The target is a DNA/RNA non-specific endonuclease domain-containing protein.

Target sequence: MQDSLINYKIDYGSILSGLSVSSIEDAIKILWERLPDVWCEKYNEMTLTETNILQFTDNGFEYLFDFSSELVAKGVVPRNQASENRVVVVFGRSQPSHKKRDKNRMKGFLGPSSKVFGDNYDKGHFIGHAFGGGLEVNLFPQLRGINQGLSARGKVFQSMEKYCSDNAETFCFNRPIYCNLSWRPRMIEFGILTEEMNFWVEIFEN

Starting nanobody (VHH), numbered sequentially along the chain: QVQLQESGGGLVQAGGSLRLSCAASGSITDFYQAGWYRQAPGKQREFVAISHKGIALYAGSVKGRFTISRDNAKNTVYLQMNSLEPEDTAVYYCNVLISKKHYWGQGTQVTVSA

A model of the two together, with the target as the first chain:
């Protein structure tokens, strides 16, 4: 598992290379069609056990989700070789959120952050609430310094979230990168396709 | 192309039950992901239940009340909805995922009165 962490990288620029893309809308359409396979392939390479990746949309965002617990229940994978249920990637186009955050669902879903995640971790969002992110599957244990913008890298993370919030319909994604079978990511890859059709991709240690 | 037809929607009192059906043109096997989604007025479409390879995933708001099932011989996907609440009022859409592409039905209205 740890050896596969070296292979996490994806060359996003190459996805559109050699194509005559005339608009950002055409670029997003192509990315929507191609990236899910790229992400699934990389996740499967790194996980090194059977996976059960489901794809669904929720509140305008697309989720690739490894629902591995049912593989154990069905006898397909031994319990000690199965990952926890976990997100492979969340992607979509940023949008304003009008919903007030449901703090009771957040507590019921994962419990208080310090008790459930550890002293330096918060309930983070793959897709920020300010640009359309939901609850439940959108939550993960995130390093507090990143989530709250308390470090140089945390400020970069917040600026990327602000970009998505300030620029509606921005193609964005968050890809957790795992080094074990737990649902706790070692790193988060946050990507944005800018208005100039350039990828802004950052890796945040977790 | 897969075409999907939902049926079974309607008006029901709170606490009641409905069973939605979705007939598909062409073959839907256990290897294709099928699901149900819903969209309430003024809200975005949200997932309700997904079935893939005999495994079902439910949204937290419906878990324990709703059950997705499939009859591959009839090429049909079902959603059994029990203990309905007014908050379940929405247009319900059948969905199939083939080669990473979503295919949608036209939707069926479910209205739960207090």
């Amino acid at each position: 598992m740890q050896d596969s962490l070296i292979n996490y990288k994806i060359d996003y620029g190459s996805i559109l290379s050699g194509l005559s893309v005339s608009s950002i809308e055409d670029a997003i359409k192509i990315l929507w069609e191609r990236l899910p396979d790229v992400w699934c392939e990389k996740y499967n390479e790194m996980t090194l056990t059977e996976t059960n990746i489901l794809q669904f949309t929720d509140n305008g965002f697309e989720y690739l989700f490894d629902f591995s617990s049912e593989l154990v229940a069905k006898g397909v994978v031994p319990r000690n070789q199965a990952s926890e249920n976990r997100v492979v990637v969340v992607f979509g186009r940023s949008q304003p959120s009008h919903k007030k955050r449901d703090k009771n669902r957040m507590k019921g879903f994962l419990g208080p952050s310090s008790k459930v995640f550890g002293d330096n971790y918060d309930k983070g969002h793959f897709i920020g609430h300010a640009f359309g992110g939901g609850l439940e599957v959108n939550l993960f244990p995130q390093l507090r310094g990143i989530n709250q913008g308390l470090s140089a890298r945390g400020k970069v993370f917040q600026s990327m979230e602000k970009y998505c919030s300030d620029n509606a319909e921005t193609f964005c994604f968050n890809r957790p990168i795992y080094c074990n079978l737990s649902w706790r990511p070692r790193m988060i890859e946050f990507g944005i396709l800018t208005e100039e059709m350039n990828f802004w991709v950052e890796i945040f240690e977790n | 192309q897969v075409q999907l037809q939902e049926s079974g929607g309607g008006l029901v009192q709170a606490g009641g039950s409905l069973r939605l059906s979705c007939a598909a043109s062409g073959s839907i096997t256990d290897f294709y992901q099928a699901g149900w989604y819903r969209q309430a007025p003024g809200k975005q479409r949200e997932f309700v239940a997904i079935s893939h390879k005999g495994i079902a995933l439910y949204a937290g708001s419906v878990k324990g009340r709703f059950t997705i099932s499939r009859d591959n011989a009839k090429n049909t996907v079902y959603l059994q909805m029990n203990s309905l609440e007014p908050e379940d009022t929405a247009v319900y859409y059948c969905n199939v995922l083939i080669s990473k592409k979503h295919y949608w039905g036209q939707g069926t209205q479910v209205t739960v009165s207090a």

All structures and binding effects described here are predictions rather than measurements.

## Mutant 1: L97Y

Carrying L97Y, the binder is predicted to attach to the target less firmly. In CDR3, L97 rests against Q55 on a target strand. Tyrosine keeps that contact and adds a hydrogen bond to Q55, but packing is lost elsewhere: binder I55, K100 and W104 come away from target K74, P36 and T57, respectively. The new bond apparently does not repay these losses, and the starting design remains the running best.

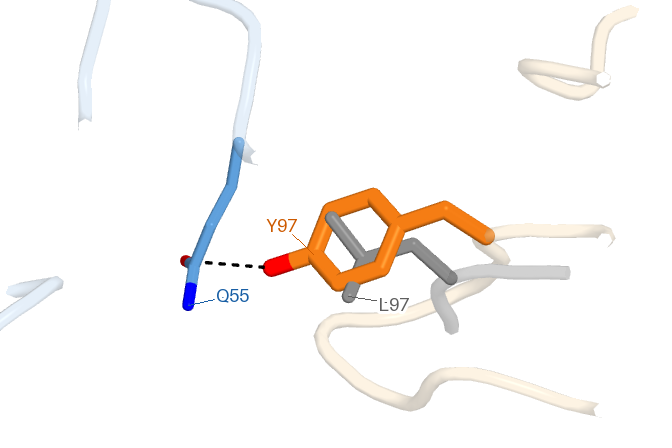
L97Y beside target Q55, with the old side chain in gray, the new one in orange and the target in blue. Here and below, any dashes link polar atoms that lie close in one sampled model; only those that persist from model to model count as bonds in the text.

## Mutant 2: I55K

It would seem from the model that I55K leaves affinity for the target lower. The CDR2 isoleucine lies against target F67 and the helix residues E70 and K74. Lysine retains F67 and E70, though without a salt bridge to the latter, and loses K74. A positive charge may be unwelcome so near the target's own lysine.

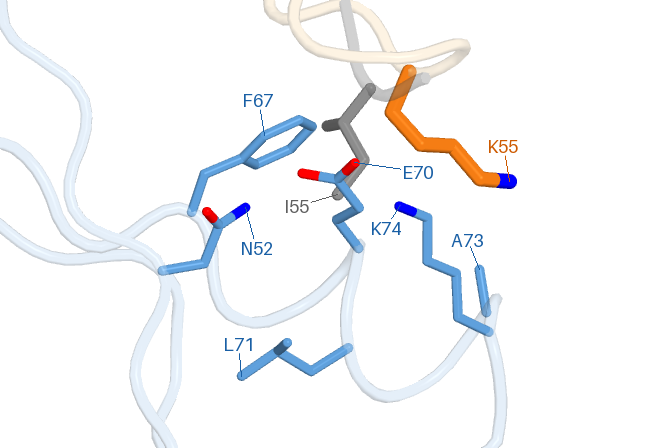
I55K among target residues including F67, E70 and K74.

## Mutant 3: L97R/K100H/H102N

Taken together, L97R/K100H/H102N greatly weakens predicted affinity. In CDR3, R97 gains hydrogen bonds to target T57 and the Q55 backbone, plus a salt bridge with E62. However, H100 offers hydrogen bonds to target D37 and Q55 in place of lysine's salt bridge with D37, and N102 loses histidine's bond to E62.

Framework residues R45 and F47 also lose their backbone hydrogen bonds to target N59 and D58. The new polar contacts seem a poor trade for the old ones, although no single substitution can be blamed.

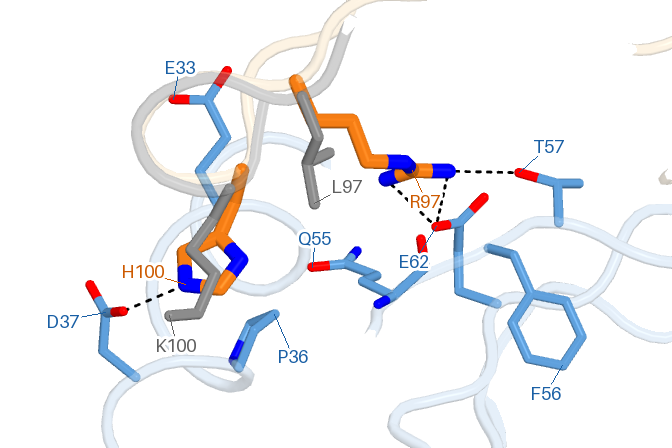
L97R and K100H near target D37, Q55, T57 and E62.

## Mutant 4: A56V

Variant A56V behaves in the model as a compromised binder. This CDR2 alanine only grazes target F67, and valine does little more, brushing F67 and E70. Elsewhere, binder Y37 gains a hydrogen bond to the backbone of target T57, and binder I55 meets target N52. These contacts do not explain the decline.

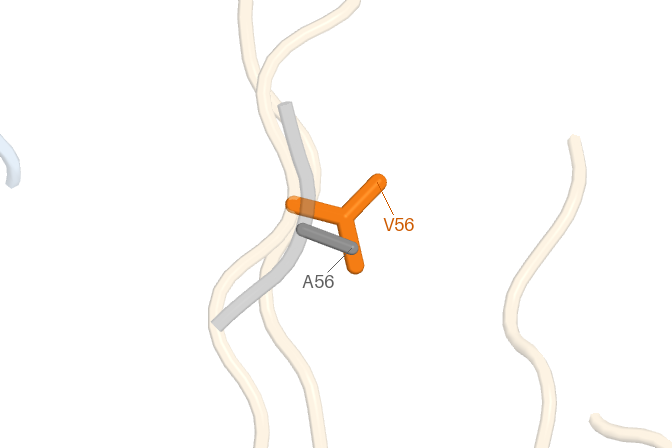
A56V, with no target residue close enough to be drawn.

## Mutant 5: I50F/I55Y/K100N

Consider I50F/I55Y/K100N. Relative to the running best, predicted affinity is sharply lowered, and the binder has no reliable placement on the target. Originally, I50 sits against target F56, I55 against F67, E70 and K74, and K100 pairs with D37. Larger rings could crowd the CDR2 face, and asparagine cannot form a salt bridge, but these possible causes cannot be separated.

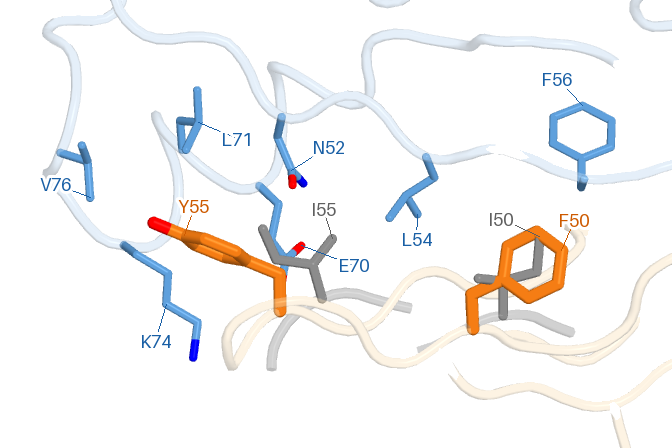
I50F and I55Y with target residues including F56, E70 and K74.

## Mutant 6: Q33N

Carrying Q33N, the binder is expected to attach with about equal firmness. Q33, in CDR1, hydrogen-bonds to the backbone of target Q55, and the shorter asparagine makes the same bond. Binder H102 also picks up packing against target T57. Either amide appears adequate, and the running best keeps Q33.

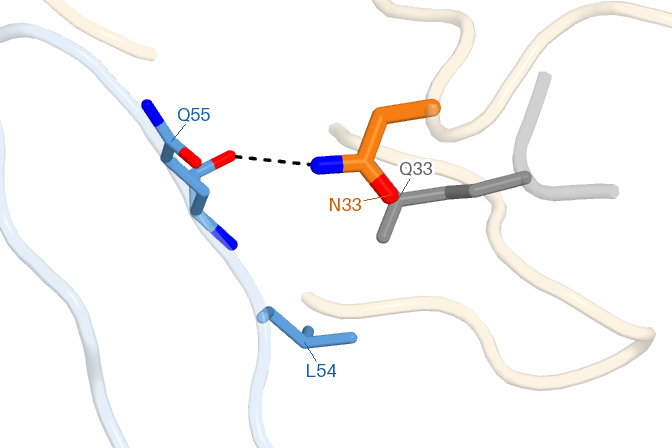
Q33N beside target L54 and Q55.

## Mutant 7: Q33Y

It would seem that Q33Y leaves predicted affinity far lower. The complex can no longer be modelled with confidence, so tyrosine's contacts are unknown. Since glutamine and asparagine both reach the backbone of target Q55, a plausible inference is that this site accepts a modest amide but has no room for a large ring.

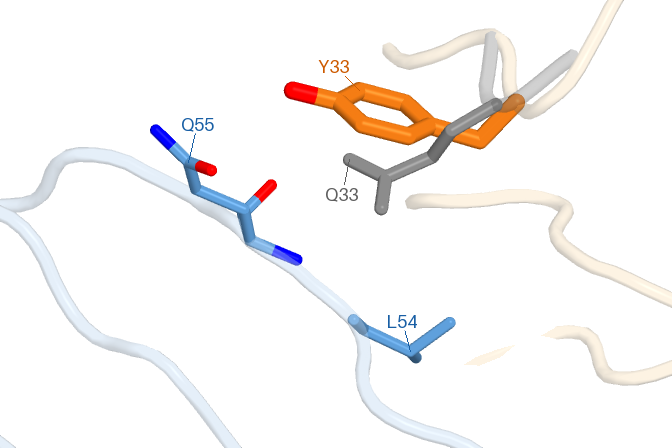
Q33Y laid onto the earlier design's pose, near target L54 and Q55.

## Mutant 8: I55D/L57F/L97F

In combination, I55D/L57F/L97F improves predicted affinity. D55 exchanges isoleucine's packing for a salt bridge with target K74, at the price of lying near the like-charged E70. Also in CDR2, F57 keeps leucine's contacts with target L54 and F67 but not those with F56 and F65. F97 rests on target Q55, as leucine does, while binder K100 slips off target P36.

The salt bridge is an appealing explanation, given the result with lysine at position 55, but this mutant cannot apportion the credit. All three substitutions enter the running best.

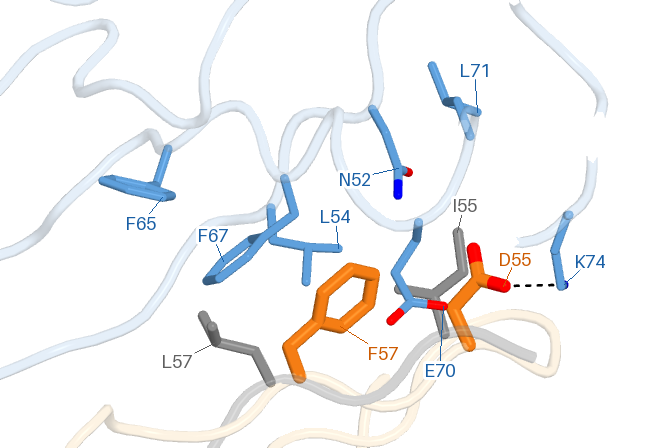
I55D and L57F facing target L54, F65, F67, E70 and K74.

## Mutant 9: F57L

Variant F57L is modelled as roughly equivalent to the running best. Restoring leucine recovers contact with target F56 and F65 alongside L54 and F67, so this hydrophobic patch seems content with either side chain. The preceding gain therefore probably comes from I55D, L97F or both. The running best retains F57.

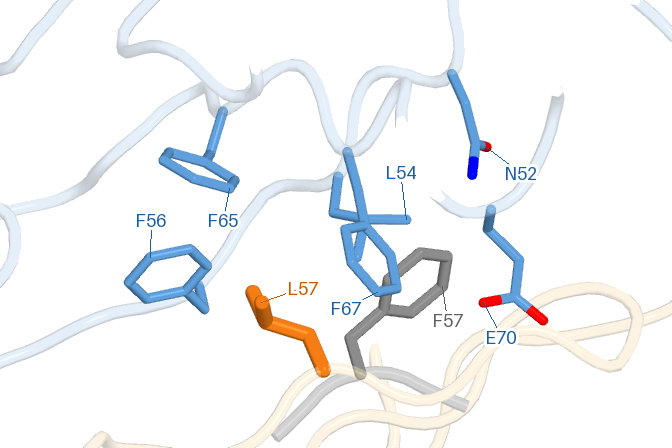
F57L against target L54, F56, F65 and F67.

## Mutant 10: G54I/F57K/F97I

Consider G54I/F57K/F97I. Predicted affinity falls far below that of the running best. Where the CDR2 glycine only skims target K74, I54 packs against N52 and E70. K57 keeps target F67 but leaves L54 and forms a salt bridge with E70, while I97 still touches target Q55.

The whole binder shifts, breaking the backbone bond between its R45 and target N59 and pulling its F47 off target F56. A charge on the hydrophobic patch, or bulk in place of glycine, could be responsible, though neither is tested alone.

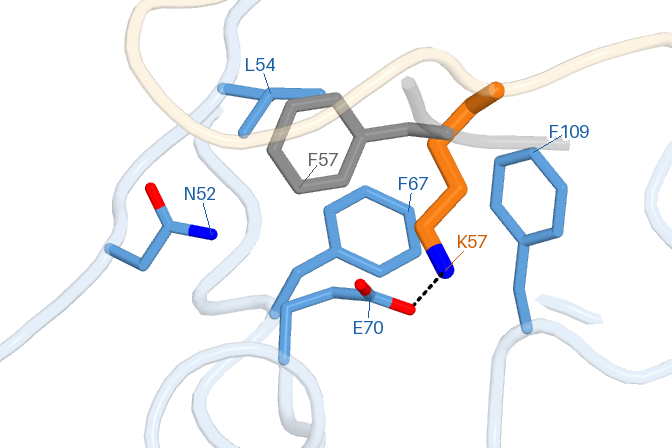
F57K near target L54, F67 and E70.

## Mutant 11: H102T

Carrying H102T, the binder is predicted to attach much less firmly. The CDR3 histidine both packs against target E62 and hydrogen-bonds to it, whereas threonine makes no lasting contact, probably because it is too short. New hydrogen bonds from binder H52 to target N52 and the I53 backbone do not compensate.

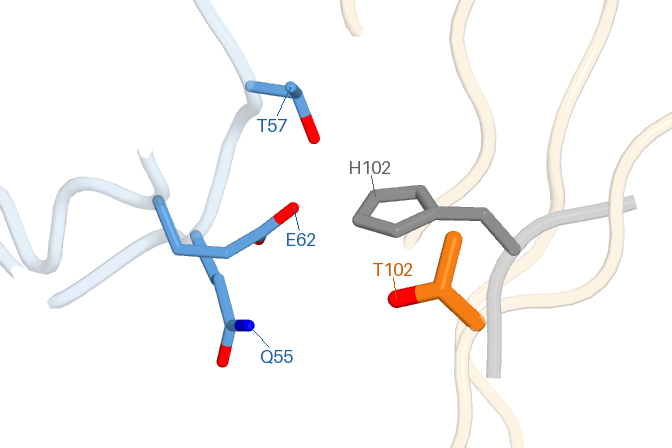
H102T near target Q55, T57 and E62.

## Mutant 12: Y32D

It would seem that Y32D leaves computed affinity higher. Neither tyrosine nor aspartate at this CDR1 position touches the target consistently, so direct contacts do not account for the gain. An effect on loop shape or overall charge is possible but unproven. D32 joins the running best.

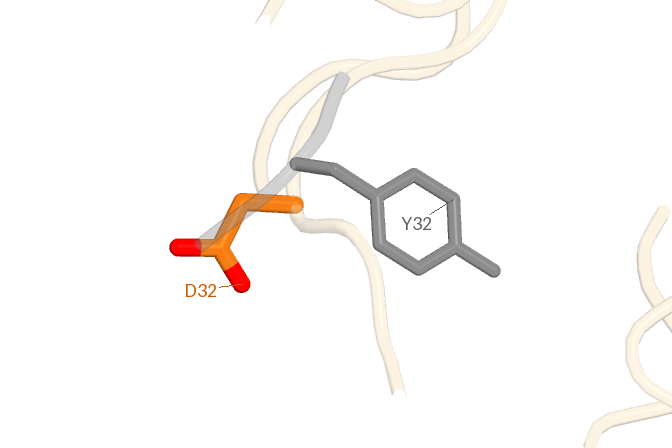
Y32D, with the old binder laid onto the new pose and no target residue close enough to be drawn.

## Mutant 13: Q33E/I50D/H52F

Introduced together, Q33E/I50D/H52F severely weakens predicted affinity and leaves no trustworthy model of the complex. Glutamate lacks the amide hydrogens with which Q33 can bond to the backbone of target Q55. Aspartate puts a charge where I50 meets target F56, and phenylalanine removes the polar ring of H52, which lies on target L54. Each is a plausible cost, but their shares are unknown.

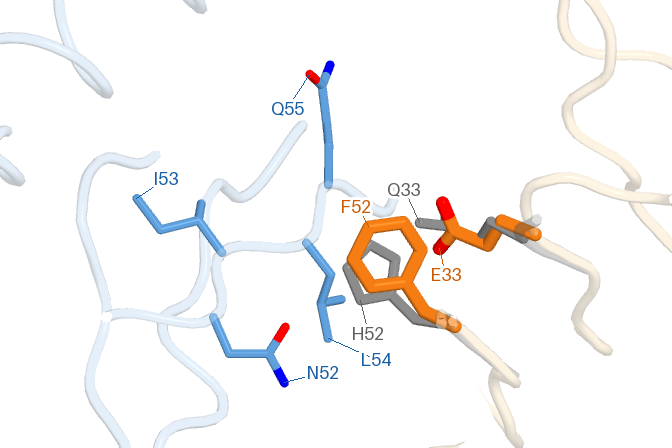
Q33E and H52F laid onto the earlier design's pose, near target N52, I53, L54 and Q55.

## Mutant 14: F57Y

Variant F57Y behaves in the model much like the running best, in which F57 now touches target L54, F56, F65 and F67. Tyrosine gives up F56 and F65, reaches E70 and hydrogen-bonds to N52. Meanwhile, binder D55 loses its own bond to target N52, and binder F47 leaves target V137. Gains and losses appear to cancel, and F57 stays.

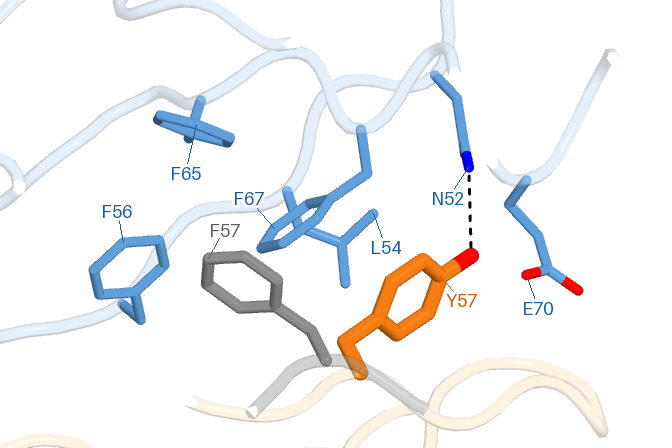
F57Y among target N52, L54, F56, F65, F67 and E70.

## Mutant 15: H102S

Consider H102S. Relative to the running best, expected affinity is greatly lowered. Histidine packs against target T57 and E62 and hydrogen-bonds to E62, while serine holds no stable contact. Nearby, binder W104 also loses T57. Serine thus echoes threonine, suggesting that a small polar group cannot replace the reach and packing surface of the histidine ring.

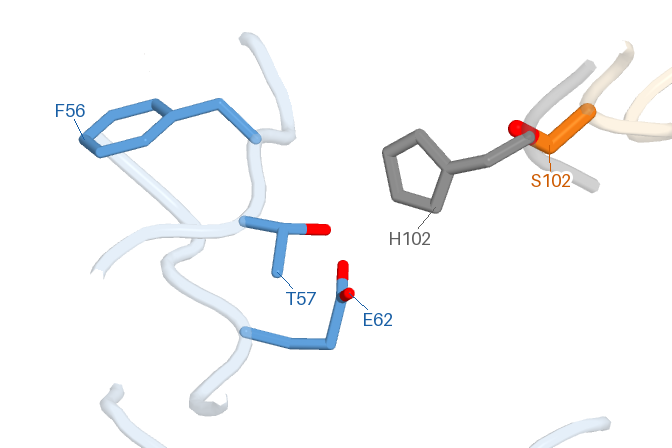
H102S near target F56, T57 and E62.

## Mutant 16: D55E

Carrying D55E, the binder is predicted to attach more firmly. D55 hydrogen-bonds to target N52, packs on F67 and E70, and forms a salt bridge with K74, but its charge lies close to that of E70. The longer glutamate gives up the hydrogen bond and salt bridge, escapes the close approach of like charges, and extends its packing to target A73.

Binder H52 now packs against and hydrogen-bonds to target E70, and the backbone of binder K53 bonds to target K74. The benefit probably comes from CDR2 settling better against this helix, and the salt bridge appears dispensable. E55 is carried forward.

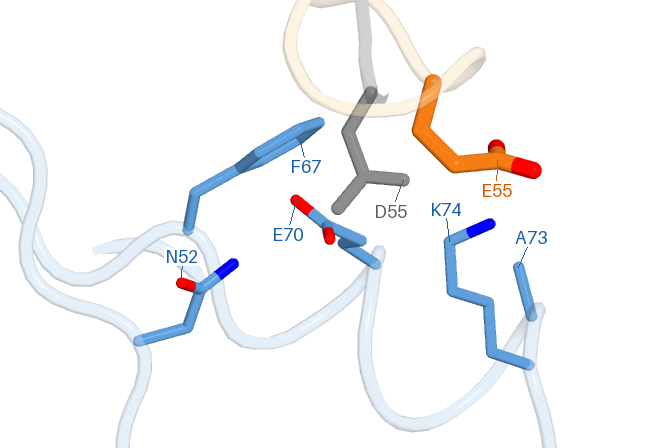
D55E beside target N52, F67, E70, A73 and K74.

## The resulting design

The best design overall carries Y32D/I55E/L57F/L97F. It is predicted to bind far better than the starting nanobody, with a confidently modelled interface.

Final sequence: QVQLQESGGGLVQAGGSLRLSCAASGSITDFDQAGWYRQAPGKQREFVAISHKGEAFYAGSVKGRFTISRDNAKNTVYLQMNSLEPEDTAVYYCNVFISKKHYWGQGTQVTVSA

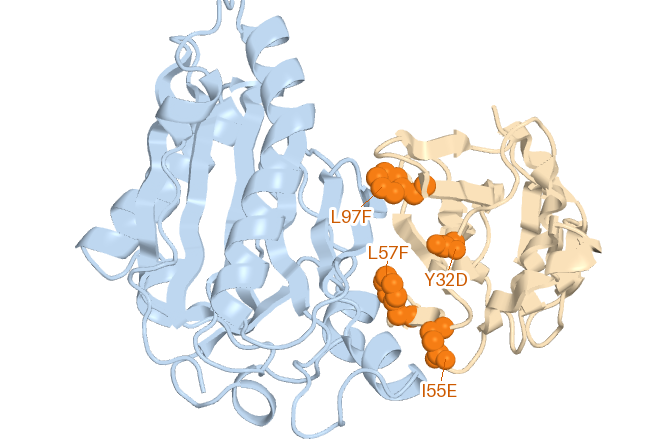
The final complex, with the target in pale blue, the binder in pale orange and side chains that differ from the start as orange spheres.

## What the target favors

The predictions favor a binder that covers the target's strand residues L54 to D58 and the adjoining N59 with both framework and loops. The framework supplies backbone hydrogen bonds from R45 to target N59 and from F47 to target D58, while Y37 and W104 pack on target T57. These positions are never substituted, so their role is inferred from the structures.

In CDR1, binder position 33 favors an amide, glutamine or asparagine, for the backbone of target Q55. Aspartate is preferred to tyrosine at position 32, for reasons the contacts leave open.

In CDR2, binder I50 and position 57 cover the hydrophobic patch around target F56 and F67, with leucine, phenylalanine and tyrosine about equal at 57. Position 55 does best with glutamate, alongside H52 bonding to target E70.

In CDR3, the clearest preference is for histidine at 102, against target E62. The best design also keeps K100 paired with target D37 and places F97 on target Q55, although neither has its contribution isolated.

The predictions argue against tyrosine at binder position 33, short polar side chains at 102 and, less strongly, lysine at 55, valine at 56 and tyrosine at 97. They give little reason to pursue an extra hydrogen bond or salt bridge when it comes at the expense of existing packing or the framework's backbone bonds.